# Reading the interface between a minibinder and an endonuclease

The target is an endonuclease from a Caldilineaceae bacterium, possibly a single domain of it: MTYQMQVQLSKGEEAERQLDHHFADRFLIAPATRLEQRQGIDRIFTKRDTSRNYTIEYKTDWTAGRTGNAFIETVSVDSMNVLGWVYTSLAQWLIYFVPARQQLFIVRVETVRARVEEWIERFGPEKAIPNDGYFTWGVPVPLAEFEKCCQKIEQIA

The starting design is a minibinder of 94 residues: EEEDEEFNFREAFRNQVEILKRFIEFRRKKAEKEKDPKKRKRLLRLAKALEKLAKKILKAIDNYPEDEDFSDDIRSKIQKLVLQLRRLRRRLRR

Folding the sequences together gives this model.
Amino acid sequence: MTYQMQVQLSKGEEAERQLDHHFADRFLIAPATRLEQRQGIDRIFTKRDTSRNYTIEYKTDWTAGRTGNAFIETVSVDSMNVLGWVYTSLAQWLIYFVPARQQLFIVRVETVRARVEEWIERFGPEKAIPNDGYFTWGVPVPLAEFEKCCQKIEQIA
Amino acid sequence: EEEDEEFNFREAFRNQVEILKRFIEFRRKKAEKEKDPKKRKRLLRLAKALEKLAKKILKAIDNYPEDEDFSDDIRSKIQKLVLQLRRLRRRLRR
């Protein structure tokens, strides 16, 4: 594992800890099972006052503060034909964290999925982000537009 | 207490496919507007094949046993549908 990969994993883990901390007063938070994680579910939230369960995907976007866009990932690993979370996630809710703004966009995954083909028409073509030996593809959706489909926006700290 | 706490993979997959059916319909309507009759016929044939594939996947979601391979098998079928739908989109742009 390269130094850059270890730094990226550490940053992702720290971001997820920040999200867990932010929601802990409202929810009991458990990691998803391995089977659930394979389907794009990162956490199970149990609401403290009702005991209702929710399946959650966390996404952290370190560049959206600079670009002004949410990156709606349509292809995760193009060399392997691995589709992006917008098509594959089975989570009920997406929590999209933009650390540069300390801002969380809370939206139903189904709502984002229902909009993705329209967004490709309006804001495409999809952009390729280079990785080691493959590209990740997504449609850059302005944060102001992404916000319109969100149920809630929250600040951390 | 009652054990209906199992996660509803079937329902989640059904919702996923229903959204994909809306994408297929969207692209089919665009194909109907294609002016070249030979191209229009080919695109509509592809759209119809995708609609049939989506229905087969829904039947698999409802009827296959939830053994250890279930979610991976359904995910694989859905992935193939999405890849073909993306190909239809690209052909419509030409």

The site mixes nonpolar and charged surfaces. The binder's Phe7 lies against target Ile41 and Thr55, and its Phe9, Ala12 and Phe13 gather around target Leu90. Binder helix 1 then runs past target Arg113 to the acidic Glu117 and Glu121. Binder helix 3 stretches from target Arg38 across Leu83 and Tyr87 to Glu126.

All structures and binding outcomes here are computed rather than measured. Each variant is made from the working design, meaning the best design so far.

## Salt bridges along both helices

Introducing Asp72 to Tyr and Arg86 to Lys, both in binder helix 3, is predicted to lower binding greatly. Asp72 normally forms a salt bridge with target Arg38, while Arg86 pairs with target Glu126 and both rests against and hydrogen-bonds to target Tyr87. The variant cannot be placed reliably on the target, so its contacts are unknown, and neither edit can be blamed alone. The starting design stays.

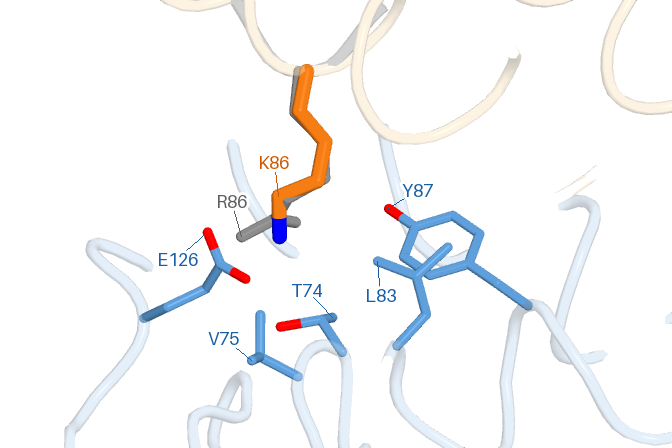
Arg86 to Lys near target Tyr87 and Glu126, with the old side chain gray, the new one orange and target residues blue. In every panel, a dashed line is a polar contact in that particular model; the text follows the consensus of the predictions, so the two can differ.

For Lys30 to Arg, in helix 1, the predicted change in binding is a decrease. Both side chains form a salt bridge with target Glu121, and the binder's N-terminal loop even gains contacts with target Arg52, Gln92 and Trp93. The contacts do not explain the loss, and the edit is dropped.

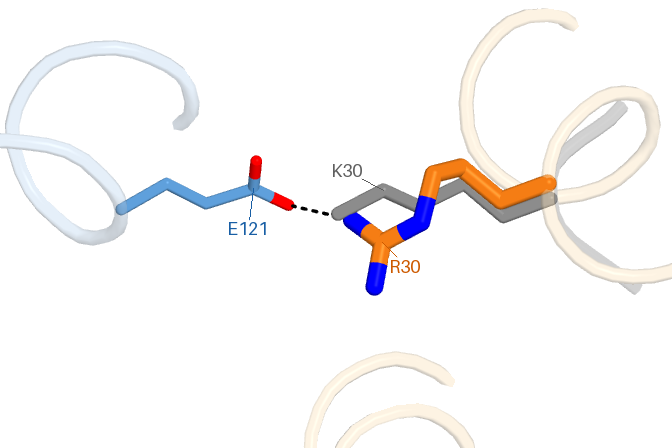
Lys30 to Arg beside target Glu121.

Versus the working design, the variant with Arg27 to Asn and Asp72 to Leu is predicted to be a much weaker binder. In helix 1, Arg27 bridges target Glu117 and Glu121, whereas the short, neutral Asn holds no lasting contact. Leu72 only grazes target Arg38 and Gln39. Losing charge pairs on both helices plausibly explains the drop, and neither edit is kept.

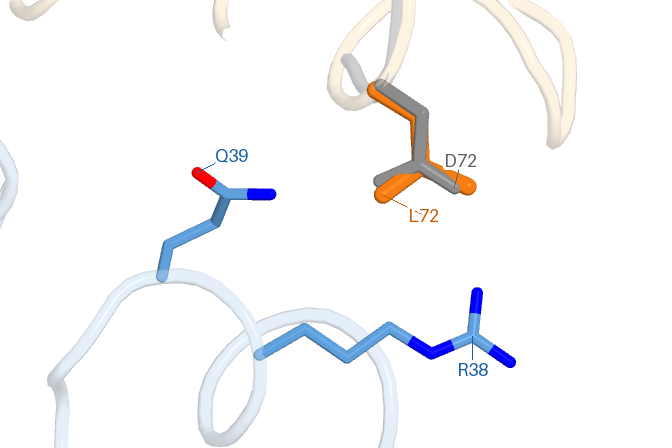
Asp72 to Leu beside target Arg38 and Gln39.

If Arg27 to Gln is tested alone, it is expected to come out behind the working design. Gln is longer than Asn but also finds no stable partner, and binder Arg89 loses its salt bridge to target Glu126. This acidic patch seems to suit a long, positively charged side chain, so Arg27 stays.

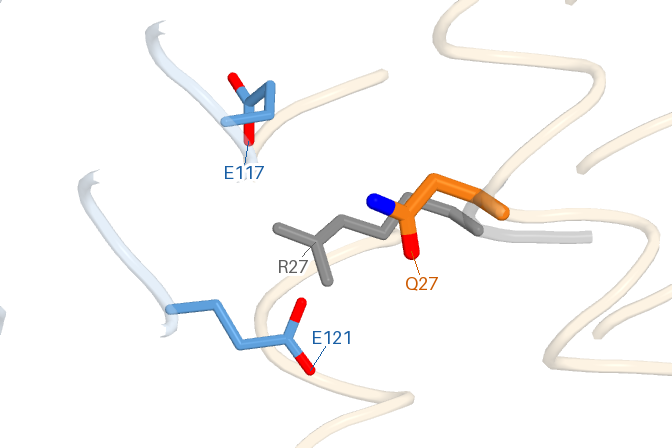
Arg27 to Gln beside target Glu117 and Glu121.

Modelling estimates that Gln16 to Ala with Arg89 to Ser sharply diminishes binding. Gln16, in helix 1, hydrogen-bonds to the backbone of target Tyr87 and leans on target Arg113. Arg89, in helix 3, bridges target Glu117 and Glu126 and touches Ile120. The replacements are probably too short to do the same, but no dependable bound arrangement emerges to show it. Both are discarded.

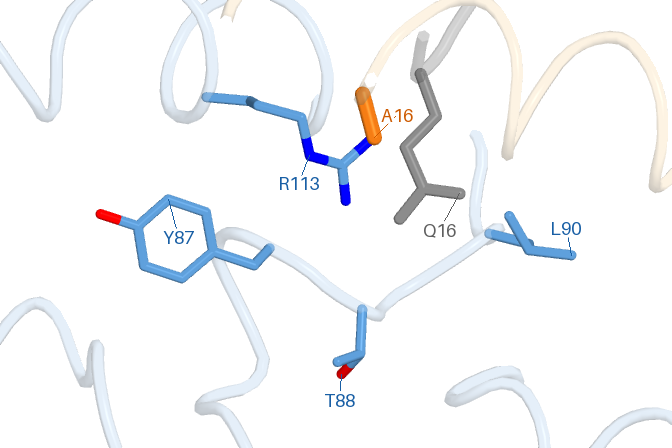
Gln16 to Ala, with the variant laid onto the earlier design's pose, near target Tyr87, Leu90 and Arg113.

Introducing Arg75 to Glu in helix 3 is predicted to lower binding steeply. Arg75 donates a hydrogen bond to the backbone of target Arg38, while Glu merely brushes target Gln39. An acid might look attractive near an arginine, but the partner here is backbone, and a carboxylate cannot replace a donor. The loss of reach may matter too. Arg75 is retained.

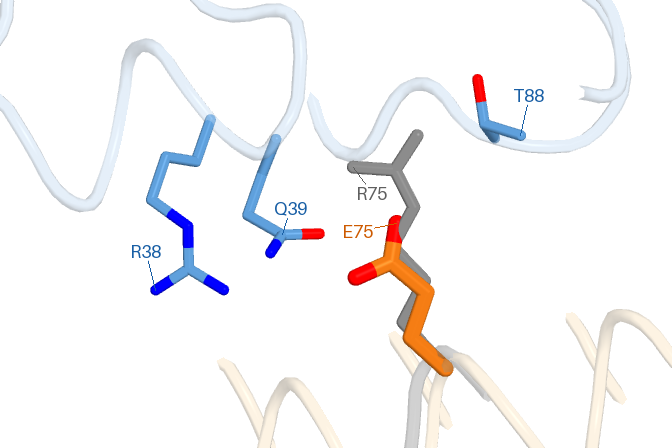
Arg75 to Glu near target Arg38, Gln39 and Thr88.

For Lys30 to Phe, the computed effect on binding is a decrease. The ring lies against target Glu121 but cannot pair with its charge. In helix 3, Asp72 loses its bridge to target Arg38 and Arg86 its hydrogen bond to target Tyr87, so the cost may be spread across the interface. Lys30 stays.

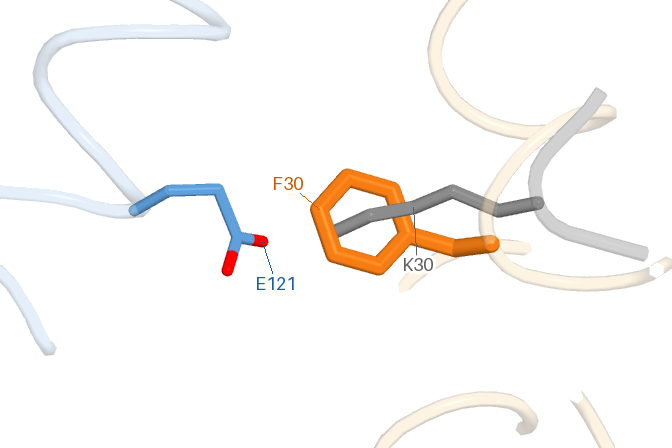
Lys30 to Phe beside target Glu121.

## The middle of helix 1 and the nearby charges

Versus the working design, the Ile19 to Thr variant is predicted to be the stronger binder. Ile19 sits against target Glu110 and Arg113, and Thr keeps only the Arg113 contact. A smaller, polar side chain may suit these charged neighbours better, although no new hydrogen bond appears to account for the gain. Thr19 joins the working design.

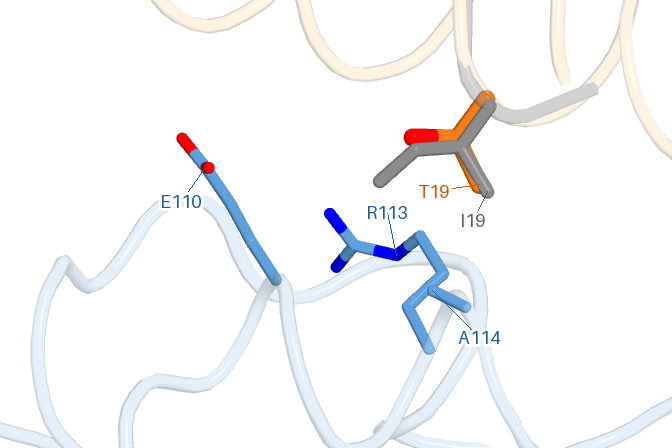
Ile19 to Thr near target Glu110, Arg113 and Ala114.

If Asn15 to Lys is tested, it is expected to come out about level with the working design. One helical turn from Thr19, both side chains only skim target Glu110. Placing opposite charges near each other does not guarantee a salt bridge, and the edit is not carried forward.

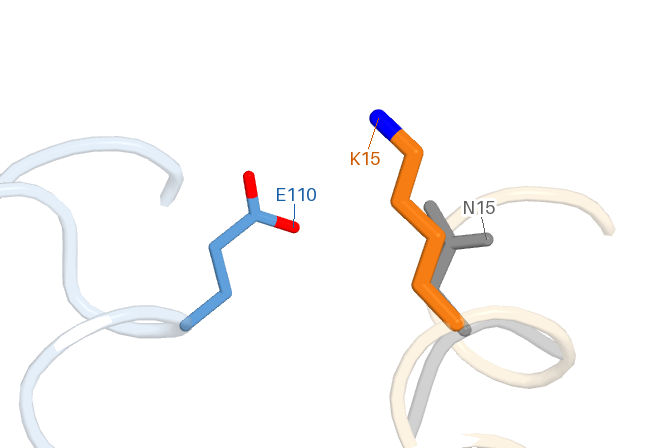
Asn15 to Lys beside target Glu110.

Modelling estimates that Lys30 to Arg with Arg86 to Lys greatly diminishes binding. The salt bridges to target Glu121 and Glu126 survive, but Lys86 lacks the hydrogen bond to target Tyr87, and binder Leu83 leaves target Asn81. Arginine's broad guanidinium group may serve two partners more easily than lysine's amine. However, Arg30 was already unfavorable alone, so Lys86 cannot take all the blame. Neither is kept.

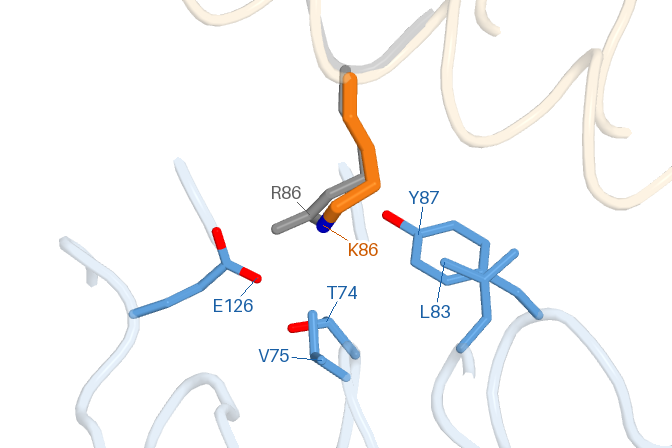
Arg86 to Lys near target Leu83, Tyr87 and Glu126.

Introducing Phe23 to Trp in helix 1 is predicted to lower binding by a wide margin. Phe23 rests on target Arg113, Ala114, Val116 and Glu117. Trp gains a hydrogen bond to the backbone of Ala114 and reaches target Glu118, but gives up Arg113 and Val116, while binder Leu83 again leaves target Asn81. The larger ring may fit poorly against this target helix despite the added bond, and it is set aside.

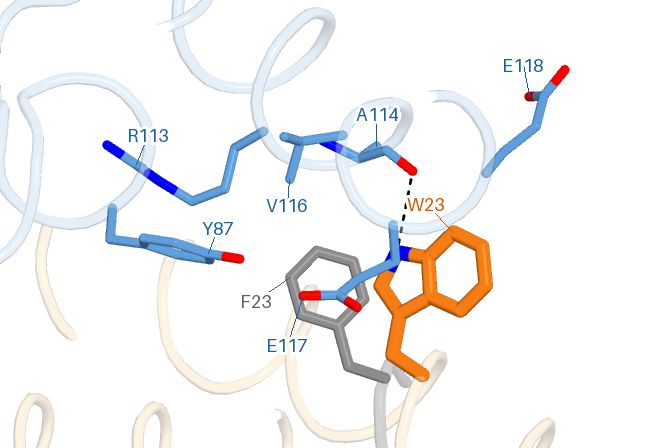
Phe23 to Trp near target Arg113, Ala114, Val116, Glu117 and Glu118.

## The N-terminal loop and the surface around target Tyr87

For Glu3 to Asp, the predicted change in binding is essentially none. Glu3, in the binder's N-terminal loop, hardly reaches target Arg108. Asp makes a backbone hydrogen bond with target Arg52 and lies against target Tyr54. Contacts from a presumably mobile chain end may be worth little, and the working design keeps Glu3.

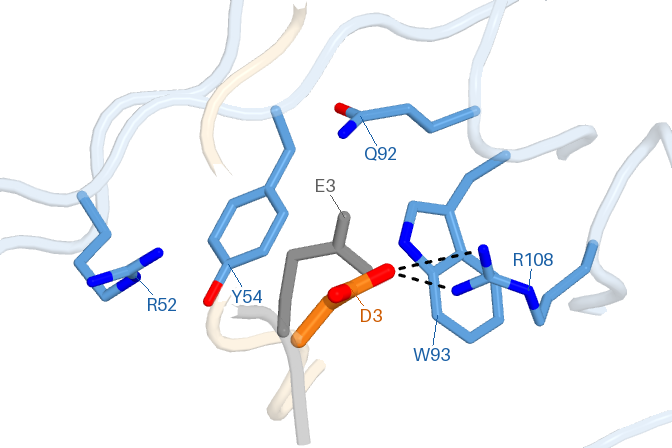
Glu3 to Asp near target Arg52, Tyr54 and Arg108.

Versus the working design, the variant with Asp72 to Asn and Arg89 to Tyr is predicted to bind far more weakly. These edits remove the helix 3 charges that pair with target Arg38 at one end and target Glu117 and Glu126 at the other. That loss is a plausible cause, but the variant's placement is too uncertain to reveal new contacts. Both edits are dropped.

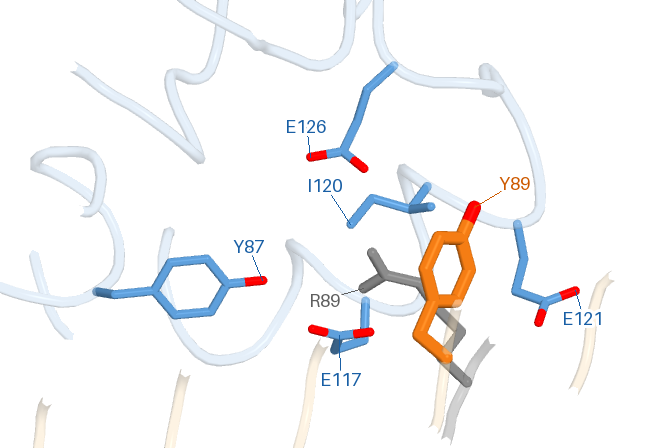
Arg89 to Tyr near target Glu117, Ile120 and Glu126.

If Leu20 to Ala and Leu83 to Tyr are tested together in the binder, the variant is expected to fall behind. Leu20, in helix 1, makes glancing contact with target Tyr87, which Ala does not sustain. In helix 3, Tyr83 meets target Asn81 just as Leu did. These small differences do not explain the result, and both leucines stay.

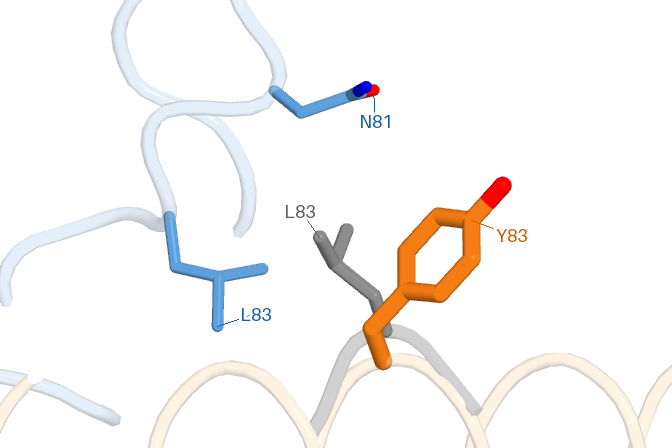
Binder Leu83 to Tyr beside the target's Asn81 and Leu83.

Modelling estimates that Glu5 to Asn with Val82 to Met diminishes binding. The loop edit trades a faint contact with target Gln92 for faint ones with target Arg52 and Asn53. In helix 3, Met82 covers target Leu83 and Tyr87 as Val did, but binder Gln79 loses target Leu83, and binder Arg86 loses its hydrogen bond to Tyr87. The longer Met may crowd its neighbours, though its effect is not isolated. Neither edit is kept.

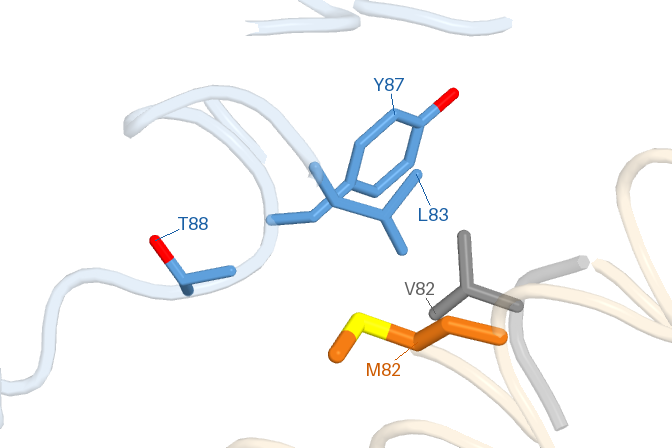
Val82 to Met near target Leu83, Tyr87 and Thr88.

Introducing Leu20 to Met and Arg86 to Glu is predicted to lower binding severely. Met20 remains at the fringe of the interface. Glu86 loses both the hydrogen bond to target Tyr87 and the bridge to target Glu126, which it may now repel. Binder Arg27 also loses its bridge to target Glu121, and binder Arg75 its backbone hydrogen bond. The charge reversal is a plausible but unproven cause, and both edits are discarded.

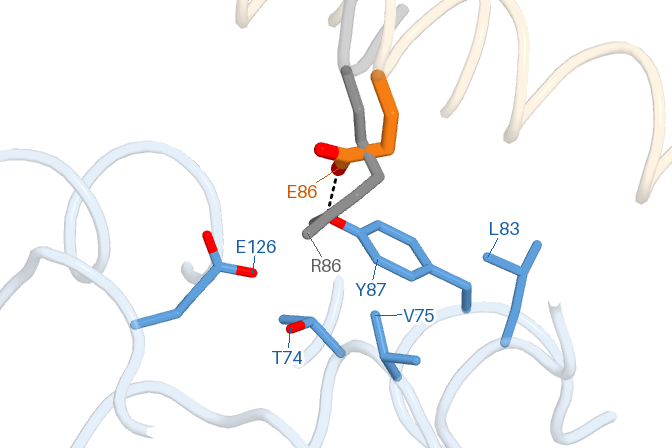
Arg86 to Glu near target Tyr87 and Glu126.

## The target helix around Arg113

For Phe23 to Asn with Arg91 to Lys, the predicted change in binding is an increase. Asn23 gives up the ring's contacts with target Ala114 and Val116, keeps target Glu117 and hydrogen-bonds to the backbone of target Arg113. Nearby, binder Gln16, Thr19 and Phe26 settle against target Leu90, Ala114 and Glu117 respectively. Against this, binder Lys30 loses its salt bridge, Arg75 its backbone hydrogen bond and Phe7 its contact with target Leu90.

A compact polar residue at position 23 may let helix 1 sit more snugly, which would also fit the poor result with Trp. Position 91, in helix 3, has no persistent target contact as either Arg or Lys, but no variant separates the two edits. Both enter the working design.

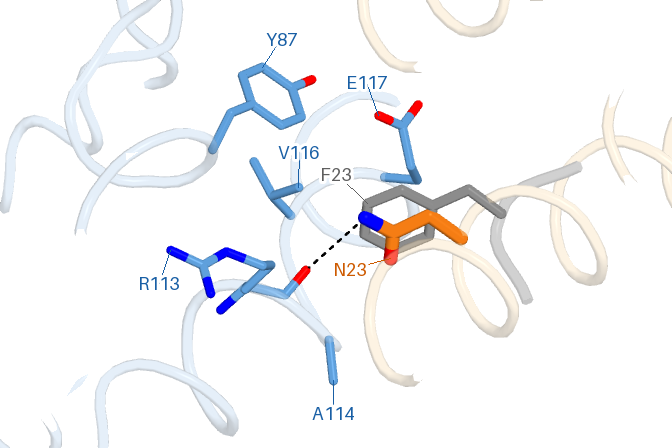
Phe23 to Asn near target Arg113, Ala114, Val116 and Glu117.

## The interface as a whole

The best design overall carries Ile19 to Thr, Phe23 to Asn and Arg91 to Lys. Its interface is modelled with confidence, and it is predicted to bind far better than the start.

Its sequence is: EEEDEEFNFREAFRNQVETLKRNIEFRRKKAEKEKDPKKRKRLLRLAKALEKLAKKILKAIDNYPEDEDFSDDIRSKIQKLVLQLRRLRRKLRR

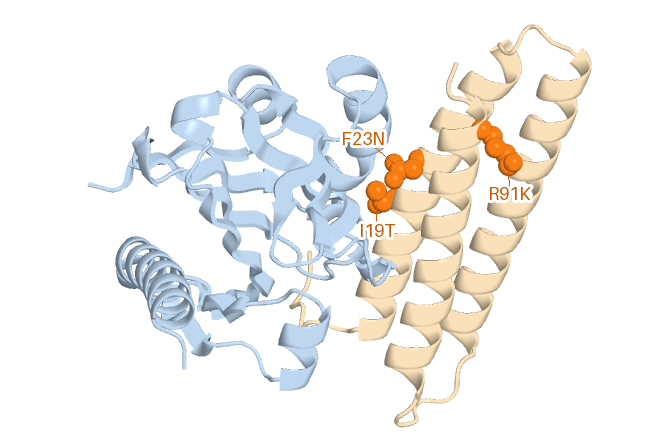
The whole final complex, with the target pale blue, the binder pale orange and the side chains that differ from the start as orange spheres.

The predictions favor long, positive side chains facing the target's acidic patch: binder Arg27 at target Glu117 and Glu121, and binder Arg86 and Arg89 at target Glu126, with Arg86 also bonding to target Tyr87. Near target Arg38 and Gln39, they favor an acidic Asp72 and a basic Arg75. The evidence for positions 72, 86 and 89 comes only from paired edits. At binder position 30, Lys fares better than Arg or Phe.

Nonpolar contact comes from binder Phe7 at target Ile41, binder Phe9, Ala12 and Phe13 around target Leu90, and the compact binder Val82 on target Leu83 and Tyr87, though of these only Val82 was varied. In the middle of helix 1, the predictions favor polar residues, with Gln16 bonding to target backbone and the small Thr19 and Asn23 facing target Arg113. They argue against a larger ring at position 23, acids at positions 75 and 86, and neutral replacements for the salt-bridging residues.